The target is a phage head-tail connector protein from Bacilli: MNDIQLEKIKRRLGIDVEDKLEDKLIEDLVNDAESYFKALVGTAEIDKKYHFIIENVVYKLYGRKA

The starting binder is a nanobody: QVQLVESGGGLVQPGGSLRLSCAASGIISEIIGGGWYRQAPGKQRELVARSIDDSITEYADSVKGRFTISRDNDKSTVYLQMNSLKPEDTAVYYCNILGIRLGRESLVYSWGQGTQVTVSS

Co-folded model of the target and the binder:
Amino acid sequence: MNDIQLEKIKRRLGIDVEDKLEDKLIEDLVNDAESYFKALVGTAEIDKKYHFIIENVVYKLYGRKA
Amino acid sequence: QVQLVESGGGLVQPGGSLRLSCAASGIISEIIGGGWYRQAPGKQRELVARSIDDSITEYADSVKGRFTISRDNDKSTVYLQMNSLKPEDTAVYYCNILGIRLGRESLVYSWGQGTQVTVSS
């Protein structure tokens, strides 16, 4: 996951971009979701059309912890 | 491992209909995506239908207009309605589901064991 995607997710979650406390958790959630999506759709690369859906899944998983 | 329960397969005449079910009740609280695949003897498994979120639905060209994928989140079940069945639809049908695990903040992804569909006069 690149830094741009991490910042976008953090902004949506209401986390200050400079607050790095949960960066590892969020990165793990994204990597997990991407791996499952690759398995579900049967591809080695995730088509950009799935990016927003993956972000929504991460948002839901993170929100359940909050 | 989470195990999905497939049902609804069987023997049917050409032109007939079947509704396949793929249940994850007691396992998944929210379905993120699911799909149906089929494998005929001597052939590779192929995608039949896939539904992801509420926004993306894909069908194999050979089943467009005849098959419909749907879901019921209250029952944690994905369906495949198969109409106007043809002998070429004969195969073992498998489902998969990606979802949020019941009572947890984690994902779960699993396949069914397969259900036979036979279209024969």
């Amino acid at each position: 996951m690149n830094d741009i995607q991490l910042e976008k997710i953090k902004r949506r979650l209401g986390i200050d971009v400079e607050d790095k406390l949960e960066d590892k958790l969020i990165e793990d959630l994204v990597n997990d979701a991407e791996s499952y999506f690759k398995a579900l759709v049967g591809t080695a690369e995730i088509d950009k059309k799935y990016h927003f859906i993956i972000e929504n899944v991460v948002y839901k998983l993170y929100g359940r912890k909050a | 491992q989470v195990q999905l329960v497939e049902s609804g397969g069987g023997l049917v005449q050409p032109g007939g209909s079947l509704r396949l079910s793929c249940a994850a009740s007691g396992i998944i609280s929210e379905i993120i995506g699911g799909g149906w695949y089929r494998q005929a003897p001597g052939k590779q498994r192929e995608l039949v239908a896939r539904s992801i979120d509420d926004s993306i639905t894909e069908y194999a060209d050979s089943v467009k207009g005849r098959f419909t994928i749907s879901r019921d989140n209250d029952k944690s079940t994905v369906y495949l309605q198969m109409n106007s069945l043809k002998p070429e639809d004969t195969a073992v049908y498998y489902c998969n589901i990606l979802g949020i695990r019941l009572g947890r903040e984690s994902l779960v992804y699993s396949w069914g064991q397969g259900t036979q569909v036979t279209v024969s006069s």

The site lies on the target's helices, where hydrophobic residues such as Y36, F37, L40, I53 and V57 are accompanied by the positively charged K49, K60, R64 and K65. Residues are numbered sequentially along each chain, not by an antibody scheme. None of these binders has been made or tested, so all structures and outcomes are predictions. Each variant carries one change to the parent, the best binder so far.

How does R50->G, in CDR2, compare with the starting binder? It is predicted to bind far worse. The binder's R50 rests against target V41 and hydrogen-bonds to its backbone. Glycine has no side chain to do either, and the variant finds no reliable placement on the target. R50 stays.

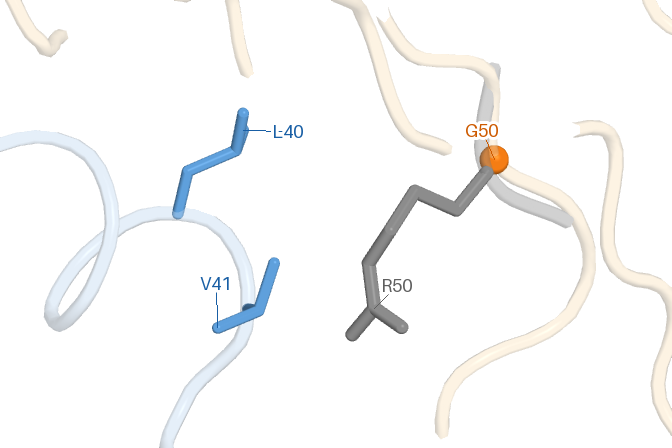
R50->G is overlaid on the parent's pose near target L40 and V41, with the old side chain in gray, the new residue in orange and target residues in blue. Here and below, any dashes link polar atoms that lie close in one sampled model; some don't hold up in repeat predictions, and the text doesn't count them.

Does the Y109->H variant, changed in CDR3, retain less predicted affinity than the parent? No, it is expected to hold more. Histidine keeps tyrosine's packing against target Y36, A39 and L40 but gives up the hydrogen bond to the A39 backbone. Meanwhile, binder N96 gains one to the backbone of target L40, so the smaller ring may let this region settle more favorably. This variant becomes the parent.

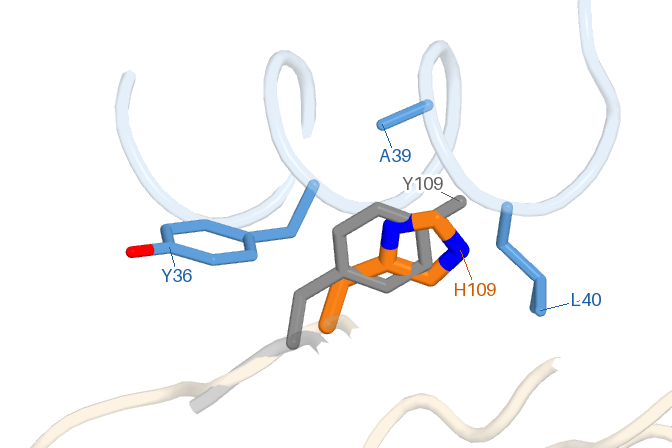
Y109->H is shown with target Y36, A39 and L40.

Would S29->E, in CDR1, be expected to raise or lower binding? Neither; predicted binding stays about the same. Serine's hydrogen bond to target R64 becomes a salt bridge. The added attraction may be offset by the cost of drawing charged groups out of water. The parent keeps S29.

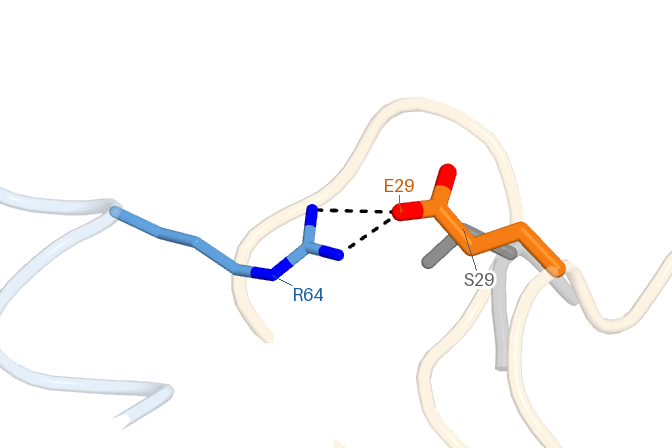
S29->E is shown with target R64.

Does I32->Y, in CDR1, make the modelled association less stable? Yes, it is predicted to be far less stable. Either side chain packs against target V57, but with tyrosine, binder S29 loses its hydrogen bond to target R64 and binder E30 stops packing against target K60. The larger ring may displace its neighbors in the loop. I32 stays.

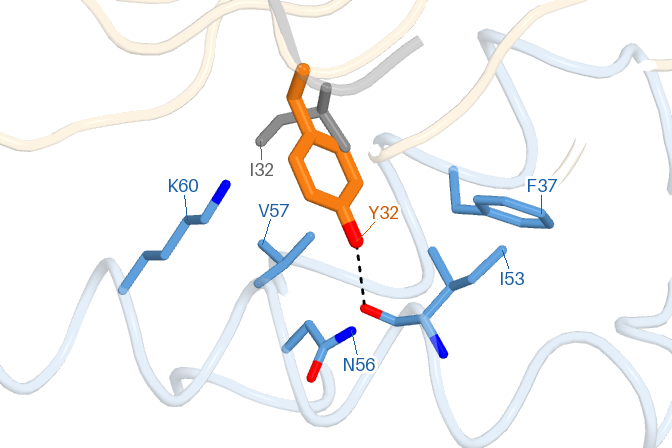
I32->Y is shown with target F37, I53, N56, V57 and K60.

How does I100->Q, in CDR3, fare against the parent? It is expected to fall far short. Isoleucine lies against target K60 and R64, presumably along their hydrocarbon stems, whereas the polar glutamine only grazes them and L61. Binder E30 also loses its packing against K60 and its salt bridge to R64. Even charged target residues can apparently favor a nonpolar neighbor, and I100 is kept.

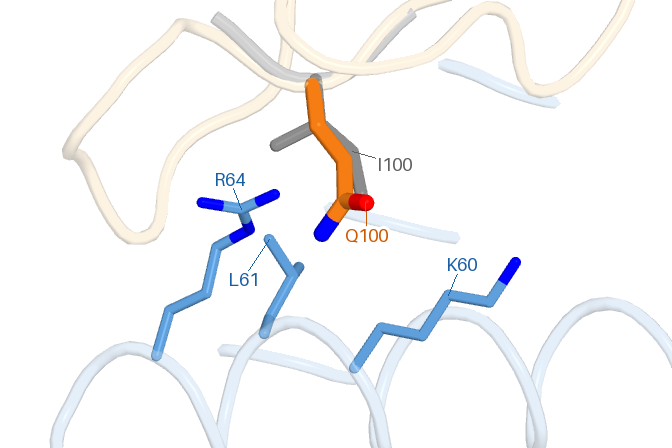
I100->Q is shown with target K60, L61 and R64.

Is the S106->H variant, changed in CDR3, expected to have less affinity than the parent? No, its predicted affinity is about the same. Serine and histidine both merely brush target L61, which suggests that this side chain contributes little to the interface. The change is not carried forward.

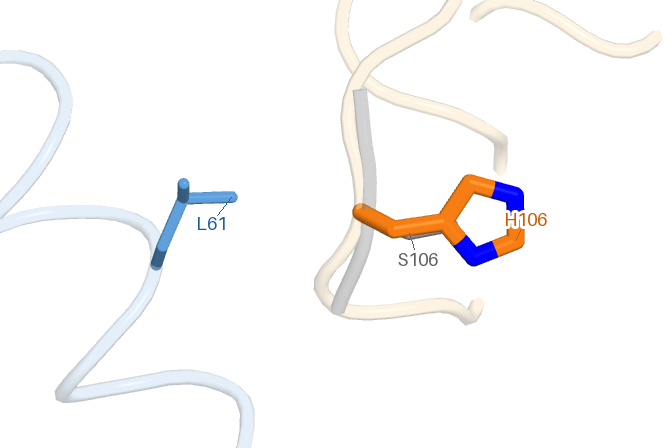
S106->H is shown with target L61.

Relative to the parent, would R50->F be expected to raise or lower binding? It is predicted to lower it sharply. Arginine's contacts with target V41 give way to a complex with no dependable arrangement. Phenylalanine offers bulk, but its ring cannot donate a hydrogen bond to the target backbone, so filling the space appears insufficient. R50 remains.

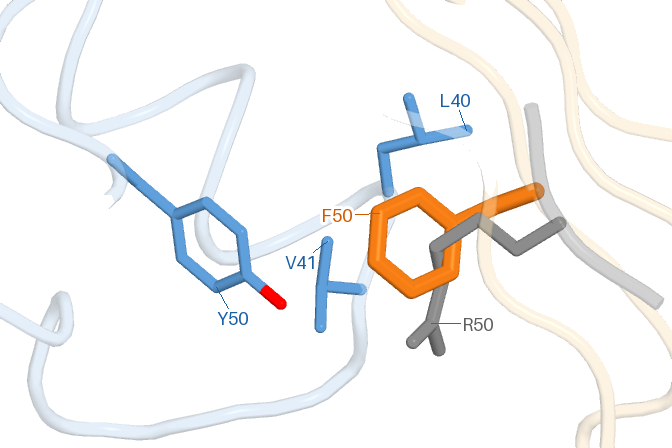
R50->F is shown with target L40, V41 and Y50.

Does N96->D, at the base of CDR3, destabilize the predicted association? Yes, the modelled complex is much less stable. Asparagine hydrogen-bonds to the backbone of target L40, while aspartate hardly meets that residue. The two are similar in shape, but aspartate is charged and lacks the amide donor that a backbone carbonyl would need. Binder E58 also loses its links to target K49 and Y50. The parent keeps N96.

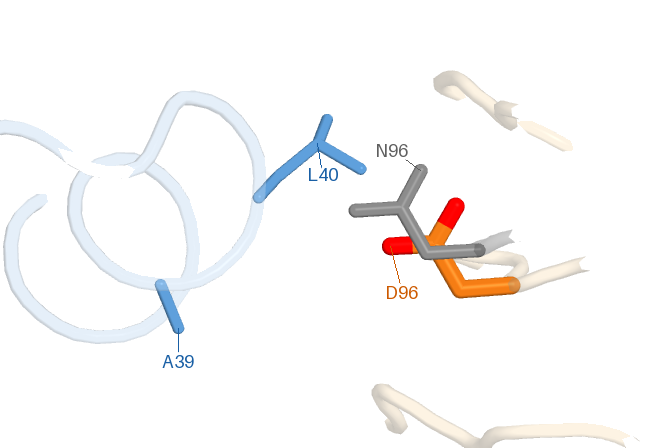
N96->D is shown with target A39 and L40.

How does I52->Y, in CDR2, affect the binder? The variant is predicted to underperform the parent. Tyrosine keeps isoleucine's contacts with target F37, L40, Y50 and I53 and adds V41, while binder S55 and I56 reach target F52. However, binder R50 no longer packs against V41, binder I56 leaves I53, and binder S29 loses its hydrogen bond to target R64. The ring may crowd out more useful interactions than it supplies, and the change is dropped.

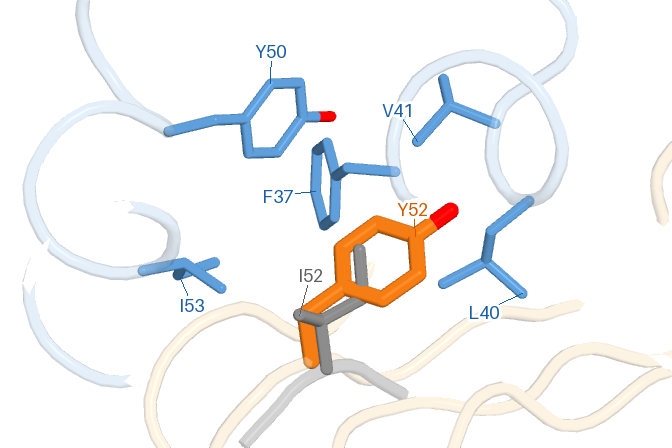
I52->Y is shown with target F37, L40, V41, Y50 and I53.

With H109 now in the binder, does the R50->G variant retain less predicted affinity than the parent? Yes, it is expected to retain far less. Without arginine's packing and hydrogen bond at target V41, there is again no convincing way to dock. The gain from H109 does not compensate, so R50 stays.

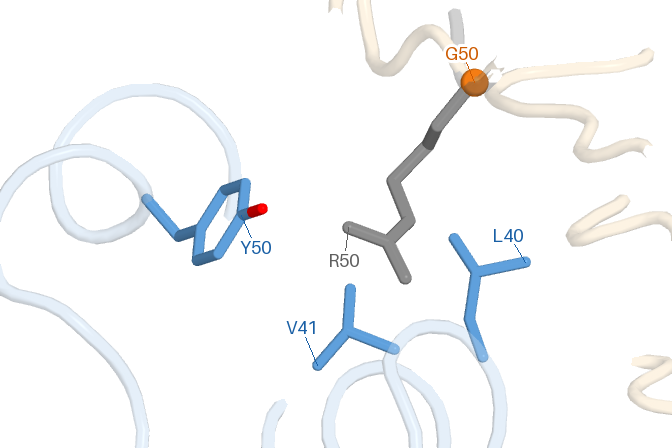
R50->G is overlaid on the parent's pose beside target L40, V41 and Y50.

Would R50->E be expected to strengthen or weaken binding? Weaken it greatly, according to the prediction. Glutamate reverses the charge and cannot replace arginine as a hydrogen-bond donor to the backbone of target V41. That may be why no well-defined complex emerges. The parent is unchanged.

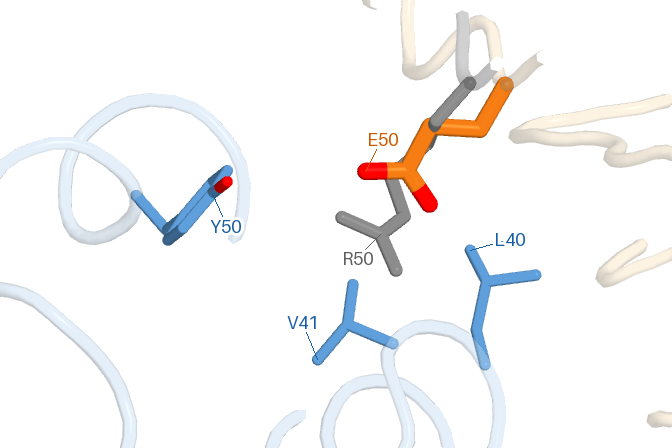
R50->E is shown with target L40, V41 and Y50.

Does E105->I, in CDR3, make the modelled complex less stable? No, predicted stability is about the same. In the parent, glutamate packs against target R64 without forming a salt bridge, and isoleucine packs against both R64 and K65. The charge seems dispensable here, but the added contact brings no clear benefit. E105 is kept.

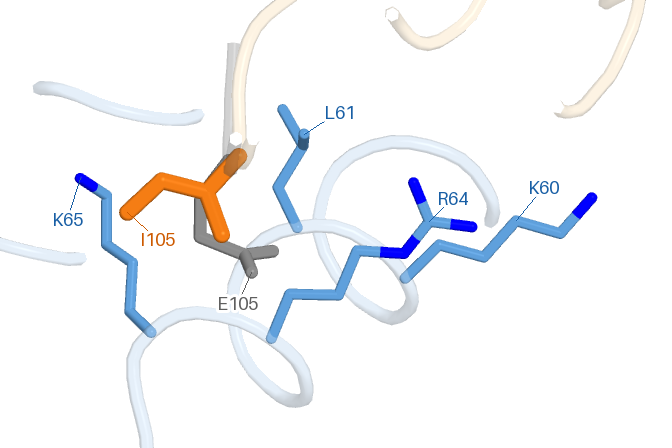
E105->I is shown with target K60, L61, R64 and K65.

How does I52->L compare with the parent? It is predicted to bind better. Leucine keeps the contacts with target F37, Y50 and I53 but leaves L40. Binder S55 and I56 gain packing against target F52, while binder I56 loses target I53 and binder L98 loses target F37. The F52 contacts also appear with tyrosine, so they cannot alone explain the gain. Leucine's different branching may improve the fit without tyrosine's bulk, and binder R50 stays against target V41. This variant becomes the parent.

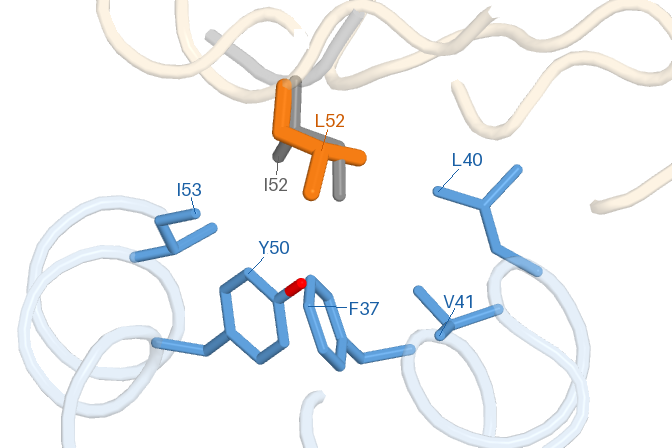
I52->L is shown with target F37, L40, V41, Y50 and I53.

Is the I32->W variant expected to hold less affinity than the parent? Yes, its predicted affinity is far lower. Tryptophan extends isoleucine's contact with target V57 to K60 and L61, and binder I56 regains target I53. These added contacts do not explain the loss, though the similar outcome with tyrosine suggests that large aromatic rings fit poorly here. I32 remains.

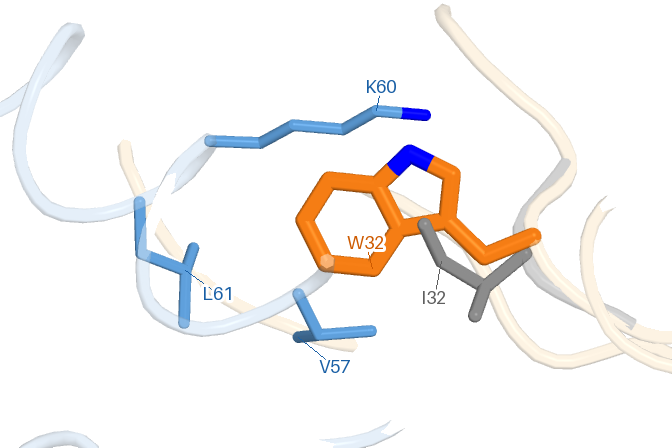
I32->W is shown with target V57, K60 and L61.

Would R50->K be expected to raise or lower binding relative to the parent? It is predicted to lower it by a wide margin. Lysine preserves the charge but loses the backbone hydrogen bond, only skimming target V41 and Y50. Binder L52 picks up target L40, but binder D53 loses its salt bridge to target K60 and binder I100 leaves target L61. Arginine's reach and its flat guanidinium group, rich in donors, seem to matter beyond charge alone. R50 stays.

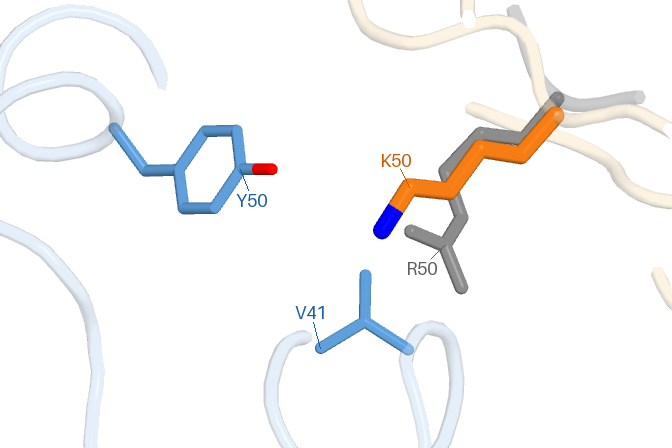
R50->K is shown with target V41 and Y50.

Does E58->S, in CDR2, make the modelled association less stable? Yes, it is computed to be less stable. Glutamate forms a salt bridge with target K49 and a hydrogen bond with target Y50, whereas the short, neutral serine makes no lasting contact. Binder D53 gains target F52 but loses its salt bridge to K60, and binder S55 and I100 lose target F52 and L61, respectively. The parent keeps E58.

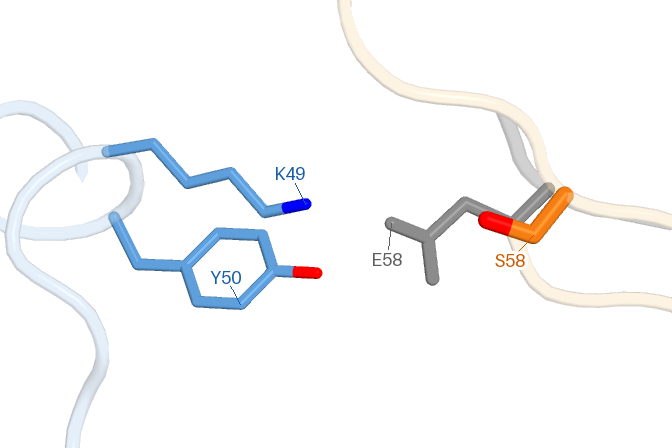
E58->S is shown with target K49 and Y50.

The best design overall carries Y109->H and I52->L: QVQLVESGGGLVQPGGSLRLSCAASGIISEIIGGGWYRQAPGKQRELVARSLDDSITEYADSVKGRFTISRDNDKSTVYLQMNSLKPEDTAVYYCNILGIRLGRESLVHSWGQGTQVTVSS

It is predicted to bind far better than the starting nanobody, with moderate confidence in the modelled interface.

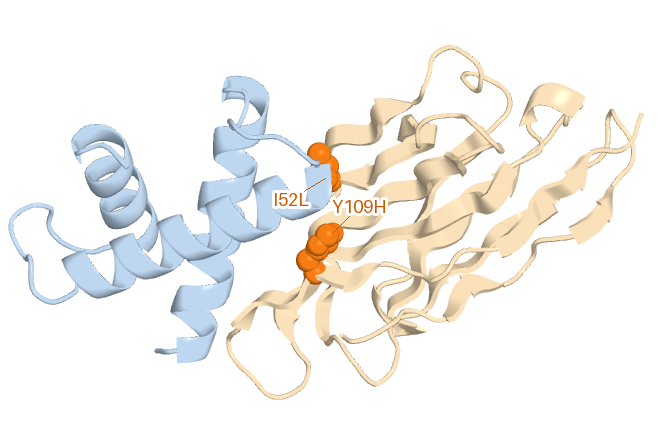
The final complex is shown with the target in pale blue, the binder in pale orange and the changed side chains, L52 and H109, as orange spheres.

The predictions favor a binder that pairs snug hydrophobic packing with hydrogen bonds to the target backbone. Arginine at binder position 50 and asparagine at 96 supply those bonds to target V41 and L40, and glutamate at 58 engages target K49 and Y50. Medium-sized aliphatic side chains suit the helical surface: isoleucine at 32 against target V57, leucine at 52 against F37, Y50 and I53, and isoleucine at 100 against L61 and R64. Histidine is preferred to tyrosine at binder position 109, while 29, 105 and 106 tolerate the changes tried without clear gain. The predictions argue against large aromatics at binder positions 32 and 52, glutamine at 100, aspartate at 96, serine at 58, and replacing R50, even with lysine.